Substitutions in a minibinder against a bacterial rhodanese domain-containing protein

Target, a bacterial rhodanese domain-containing protein: MKTLILVSLLFFSAGSMLAQKNIDALLEQYNTRSIPYISVQELKMDEDTYTILDTRKKQEFLVSHLPNAVWVGEQPNDSILNTLSISKSKPIVVYCSVGIRSETFGEKLSNKGYTNIQNLYGSIFAWKDAGFAVVDSLNKKTNKVHVFSKVWGKYLRTGDKVY

Starting binder and first template: SQNLNPEERRARIRELIRRLRKQVRKMQKGQKPNGGEIWSIIGELADLVEQDPDAALSKEAMAVMEQAS

The predicted pose of the binder on its target:
Amino acid sequence: MKTLILVSLLFFSAGSMLAQKNIDALLEQYNTRSIPYISVQELKMDEDTYTILDTRKKQEFLVSHLPNAVWVGEQPNDSILNTLSISKSKPIVVYCSVGIRSETFGEKLSNKGYTNIQNLYGSIFAWKDAGFAVVDSLNKKTNKVHVFSKVWGKYLRTGDKVY
Amino acid sequence: SQNLNPEERRARIRELIRRLRKQVRKMQKGQKPNGGEIWSIIGELADLVEQDPDAALSKEAMAVMEQAS
């Protein structure tokens, strides 16, 4: 399946094929399940239980993010982590656009001794497409989602796509 | 749209190819590549190649993206 997805990406003349790929196939291609998933529905039901870490670039976070998410960047940074003072056993959810960058981040947290990490399946794309609110840098609800690129933006079905 | 002029865009494409080749070399050596890095590079590189009519550079970029999958 990797070959079919990559061939579609490499031959952008077949752009309609990219628009029909789903997040399940994307995560299967790039992830190893080294960090257990949590669904957007489960996170929504228990939001207050988790420390939610946004592992995207700052510009993506500033467009919109999950309510109460803390921006931590694409690489774990001891200065940021120390400031957050998160207990090593505290329930943590990491997310990015679709859940690929956040798996790598979660692996690095696990190597730093954090023991209760889950990866948000489909991340902000699945969250937005499930109809759950995202907020801007002023903590106001917004319909905008930064989609990283046009190629990956085809995996978001709703919202106002920002590049 | 990265607000890049054509020369800046081509320079960025070449840099992304270089970074992606580093990941491909890790894969060829049996080392675990950085999946997030690969995903990020492919996303930006695909958009830039679509904007650039340089067939040789586009073919090079597409070949490296194929190797990284």

All structures and outcomes described here are computed predictions, unverified by experiment.

1. The first design carries p.Lys32Gly + p.Ser69Gln, both in binder loops. Lys32 forms a salt bridge with target Glu107, and Ser69 grazes target Lys2 and Gln29. For binding to the target, the pair is predicted to be beneficial, and it enters the template. Gly32 has no stable contact, while Gln69 makes a backbone hydrogen bond to target Gln29. The salt bridge appears dispensable, although neither substitution can be credited alone.

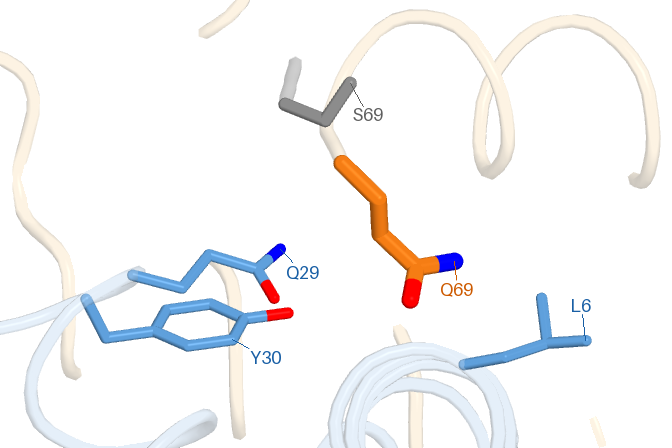
Binder p.Ser69Gln, with the old side chain gray, the new one orange, and target Leu6, Gln29 and Tyr30 blue. Dashes in these pictures mark polar contacts in a single prediction; the text follows the consensus of the predictions, so the two can differ.

2. Substitution p.Gly35Ile replaces a helix 2 glycine that lightly contacts target Tyr30 and Ile100. The takeaway is that predicted binding deteriorates sharply. No reliable binding mode emerges, perhaps because isoleucine, branched close to the backbone, crowds the target surface.

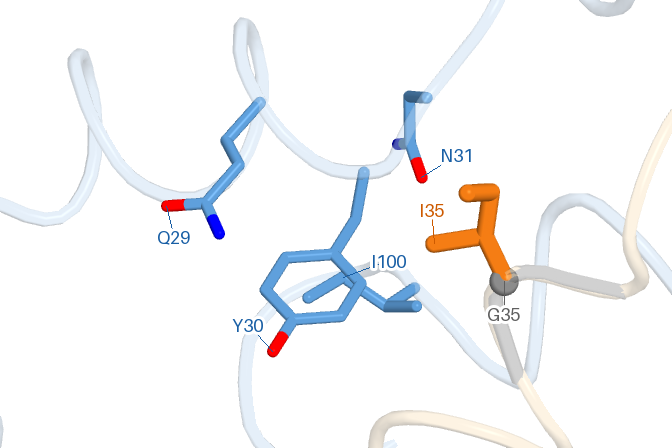
Binder p.Gly35Ile, overlaid on the template pose, near target Tyr30 and Ile100.

3. In p.Glu44Trp + p.Ala46Glu, both on helix 2, the original Glu44 brushes target Phe148 and Ala46 rests against target Val151. The variant is modelled as strongly affinity-reducing. The binder cannot be placed with confidence; added bulk at 44 or a charge beside the nonpolar valine could be responsible.

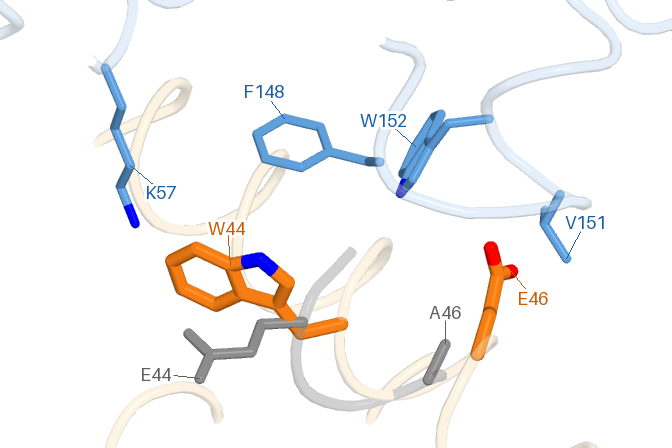
Binder p.Glu44Trp + p.Ala46Glu with target Lys57, Phe148, Val151 and Trp152.

4. The next design is p.Trp39Met + p.Asp47Trp, also on helix 2. Binder Trp39 nestles among target Tyr30, Ser97, Val98, Ile100, Arg101, Phe148 and Trp152, with a backbone hydrogen bond to the last. Binder Asp47 contacts target Ser149 and hydrogen-bonds to the Lys150 backbone. With both substitutions, the complex is expected to be far less stable. No dependable pose remains, plausibly because methionine cannot replace a broad aromatic ring, tryptophan cannot replace a carboxylate, or both.

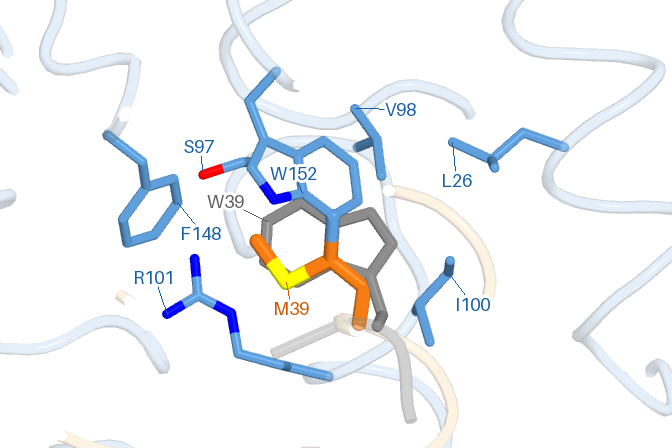
Binder p.Trp39Met among target Val98, Ile100, Arg101, Phe148 and Trp152.

5. Substitution p.Ser1Gln alters the binder's N-terminal loop residue, which has no lasting target contact. For binding, it is predicted to be neutral, and the template keeps Ser1. Gln1 only skims target Gln59, probably too lightly to matter.

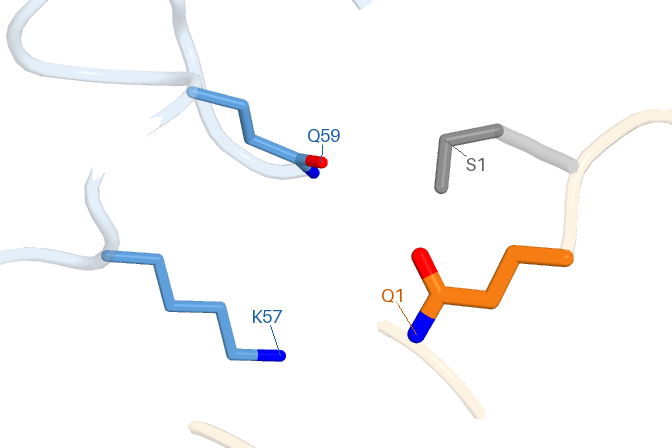
Binder p.Ser1Gln near target Lys57 and Gln59, with the template overlaid on the new pose.

6. The pair p.Ala46Tyr + p.Gln69Ile replaces the alanine against target Val151 and the terminal glutamine bonded to target Gln29. In short, predicted binding deteriorates greatly. Tyr46 meets target Lys150 and Val151, Ile69 meets target Trp152, and the binder shifts. Its Ala68 gains backbone hydrogen bonds to target Gln29 and Tyr30, but its Trp39 loses target Tyr30 and its Asp47 loses target Ser149 and Lys150. The new contacts apparently fail to offset those displaced.

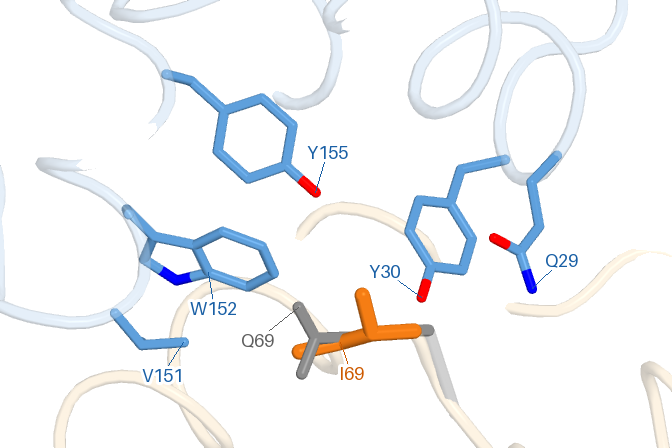
Binder p.Gln69Ile near target Gln29, Tyr30 and Trp152, with the template overlaid on the new pose.

7. Substitution p.Trp39Phe puts a smaller aromatic ring at the binder position enclosed by target Tyr30, Val98, Trp152 and their neighbours. The variant is computed to be strongly affinity-reducing. Phe39 retains target Ile100, Arg101, Phe148 and Trp152, including the backbone hydrogen bond, but loses Tyr30, Ser97 and Val98. Filling this pocket seems to require the full indole.

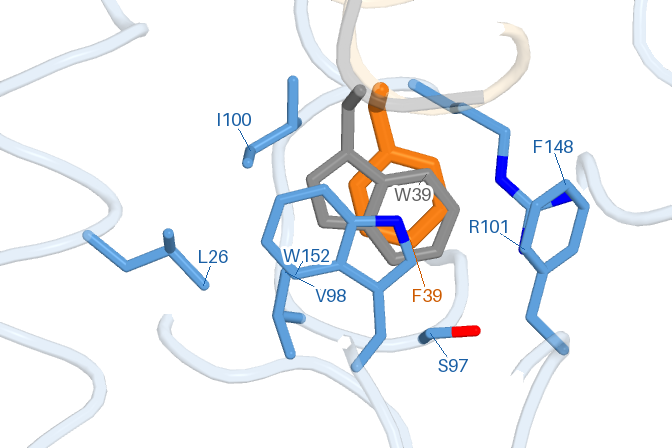
Binder p.Trp39Phe among target Ser97, Val98, Ile100, Arg101, Phe148 and Trp152.

8. Substitution p.Ser40Trp enlarges a helix 2 serine lying against target Phe148. If the binder acquires it, the complex is predicted to be much less stable. No convincing arrangement is found, suggesting too little room for an indole here.

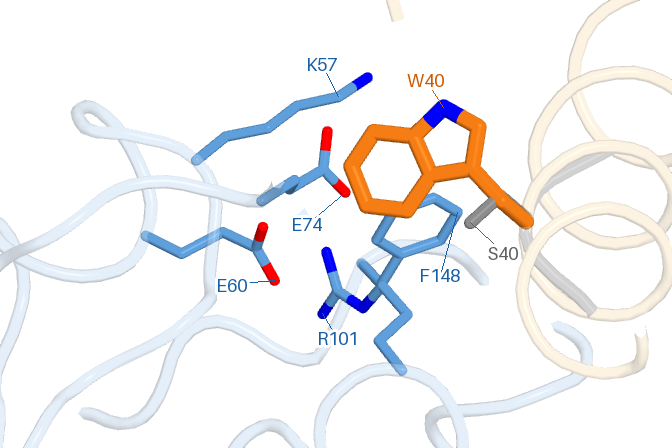
Binder p.Ser40Trp, overlaid on the template pose, near target Glu74, Arg101 and Phe148.

9. The pair p.Glu44Gln + p.Asp47Ser neutralizes two binder acids, the first grazing target Phe148 and the second engaging target Ser149 and the Lys150 backbone. For binding, it is predicted to be highly detrimental. The pose becomes uncertain. Loss of the aspartate's hydrogen bond is a plausible cause, though position 44 may contribute.

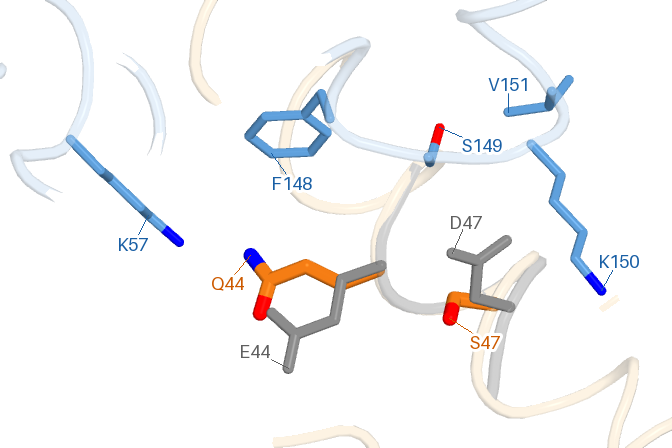
Binder p.Glu44Gln + p.Asp47Ser, overlaid on the template pose, near target Phe148, Ser149 and Lys150.

10. In p.Gly43Leu + p.Glu44Gln, the helix 2 glycine lies just against target Phe148, Ser149, Val151 and Trp152, and the glutamate brushes the same Phe148. The upshot is that modelled binding deteriorates severely. The binder has no well-defined placement. Leucine may hold the helix off the target, but its effect is not separated from that of Gln44.

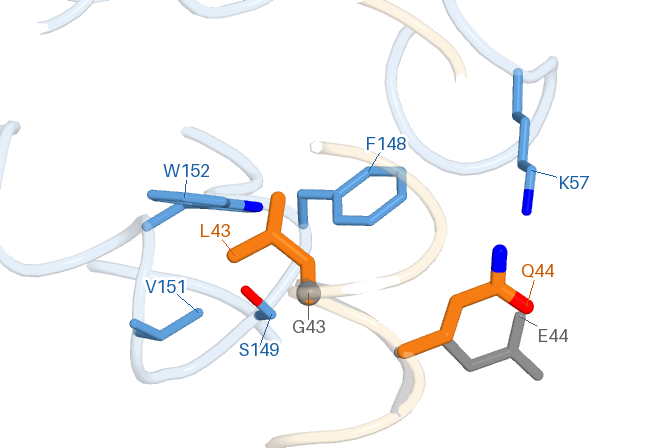
Binder p.Gly43Leu + p.Glu44Gln, overlaid on the template pose, near target Phe148, Val151 and Trp152.

11. The design p.Asn34Ser + p.Gly43Ala changes a loop asparagine in faint contact with target Thr104 and the glycine facing target Phe148 and Trp152. This variant is predicted to reduce affinity greatly. Again no reliable pose results. Even a methyl group may be too much at 43, although Ser34 could share the blame.

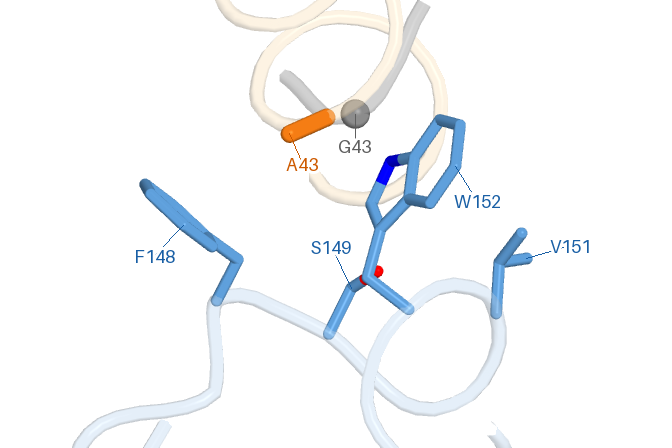
Binder p.Gly43Ala with target Phe148, Ser149, Val151 and Trp152.

12. Substitution p.Asn34Asp places a charge on the loop residue that skims target Thr104. With it, the complex is expected to be more stable, and this design becomes the template. Binder Asp34 hydrogen-bonds to the threonine, probably because a carboxylate is a stronger acceptor than an amide of similar size.

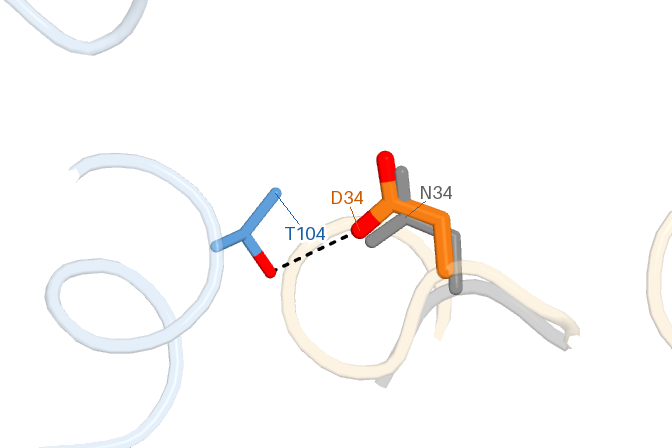
Binder p.Asn34Asp with target Thr104.

13. In p.Gly35Arg + p.Ala46Ser, the glycine lightly contacts target Tyr30, Ile100 and Thr104, and the alanine rests against target Val151. For binding, the pair is predicted to be beneficial, and both are carried forward. Arg35 hydrogen-bonds to the backbone of target Tyr30 and lies against Thr32, whereas Ser46 only grazes target Val151. Target Thr104 trades its bond with binder Asp34 for a backbone hydrogen bond with binder Gly36. Unlike isoleucine, arginine is slender near the backbone and can reach distant polar groups, which may explain the gain, though it is not tested alone.

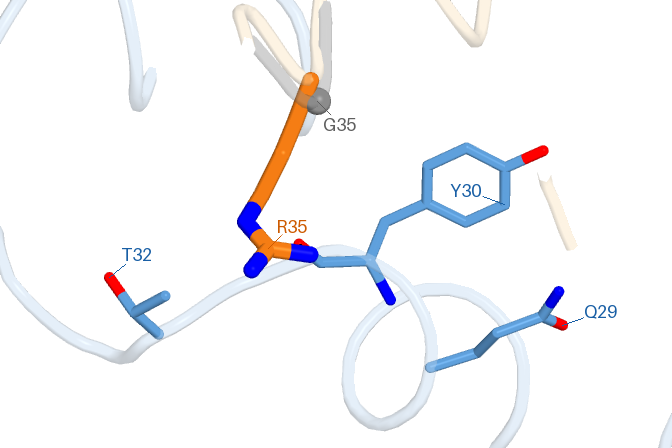
Binder p.Gly35Arg with target Gln29, Tyr30 and Thr32.

14. The pair p.Trp39Phe + p.Asp47Val replaces the pocket-filling tryptophan and the aspartate held against target Ser149 and Lys150. The takeaway is a steep decline in predicted binding. Phe39 loses target Tyr30 and Ser97, and Val47 keeps only target Ser149. New hydrogen bonds from binder Ser40 and Ser46 to target Glu74 and Ser149, respectively, apparently cannot compensate for the smaller ring and missing carboxylate.

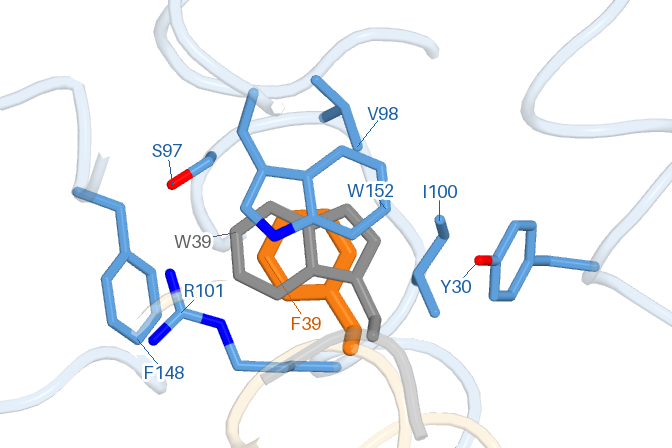
Binder p.Trp39Phe among target Tyr30, Ser97, Val98, Phe148 and Trp152.

15. Substitution p.Trp39Arg exchanges the indole between target Tyr30, Ile100, Arg101 and Trp152 for a flexible cation. The variant is modelled as strongly affinity-reducing. No trustworthy pose is obtained; arginine probably fills this largely nonpolar pocket poorly and may repel target Arg101.

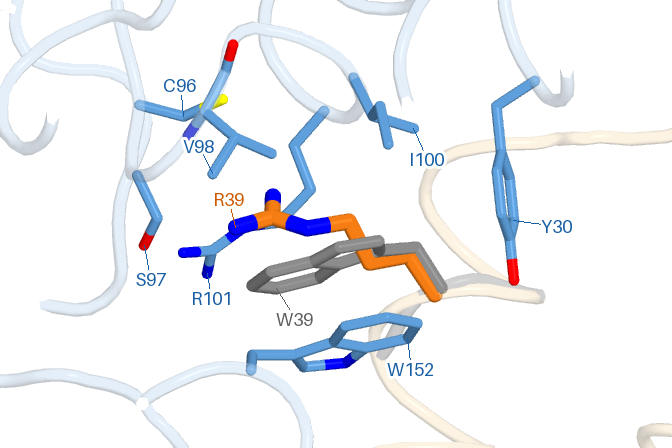
Binder p.Trp39Arg, overlaid on the template pose, among target Tyr30, Ile100, Arg101 and Trp152.

16. In p.Arg35Gly + p.Gln69Arg, the outgoing arginine engages target Tyr30 and Thr32, and the glutamine bonds to target Gln29. If the binder acquires both, the complex is expected to be less stable. Gly35 merely brushes target Tyr30 and Ile100, and Arg69 grazes target Gln29. Binder Gly36 loses its bond to target Thr104, although binder Ser46 settles against target Val151. The lost hydrogen bonds likely explain the decline, which cannot be assigned to one substitution.

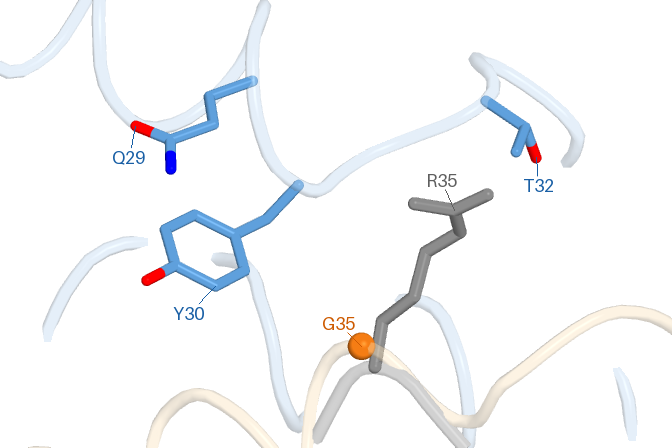
Binder p.Arg35Gly with target Gln29, Tyr30 and Thr32.

17. Substitution p.Ser40Gly removes the small side chain resting on target Phe148. For binding, it is predicted to be neutral, and the template keeps Ser40. Gly40 retains only a slight contact with that ring, suggesting that the serine contributes little.

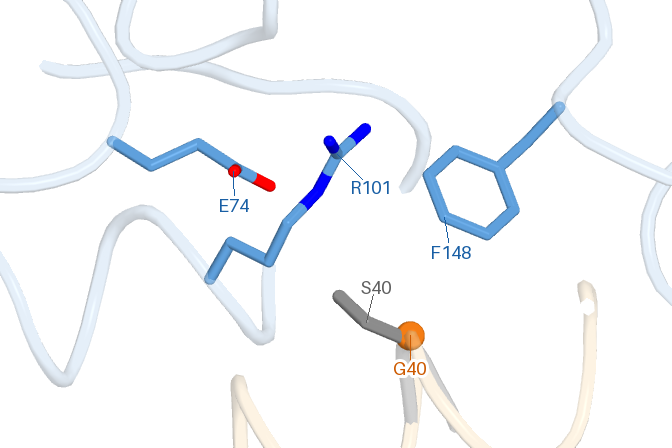
Binder p.Ser40Gly with target Glu74, Arg101 and Phe148.

The best design overall is design 13, which differs from the start by p.Lys32Gly + p.Asn34Asp + p.Gly35Arg + p.Ala46Ser + p.Ser69Gln. Its interface is confidently modelled, and it is predicted to bind far better than the starting binder.

Final binder: SQNLNPEERRARIRELIRRLRKQVRKMQKGQGPDRGEIWSIIGELSDLVEQDPDAALSKEAMAVMEQAQ

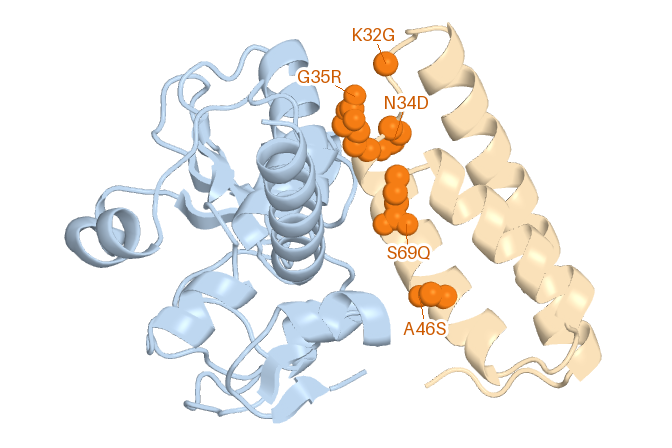
The whole final complex, with the target pale blue, the binder pale orange and side chains that differ from the start as orange spheres.

The predictions favor a binder whose helix 2 lies close to the target, with Trp39 filling the pocket lined by target Tyr30, Ser97, Val98, Ile100, Arg101, Phe148 and Trp152. Polar contacts surround this anchor. Binder Asp47 bonds to the backbone of target Lys150, whose side chain forms a salt bridge with binder Glu50. Binder Arg35, Gly36 and Gln69 hydrogen-bond to target Tyr30, Thr104 and Gln29, respectively. Aspartate is preferred to asparagine at binder position 34, although its own hydrogen bond does not persist.

The predictions also favor small binder residues along the helix: serine or glycine at 40, glycine at 43, and alanine or serine at 46. They disfavor phenylalanine or arginine at 39, isoleucine at 35 and tryptophan at 40. On the weaker evidence of paired substitutions, they also argue against replacing binder Gly43, Glu44 or Asp47, and against a bulky or charged side chain at 46.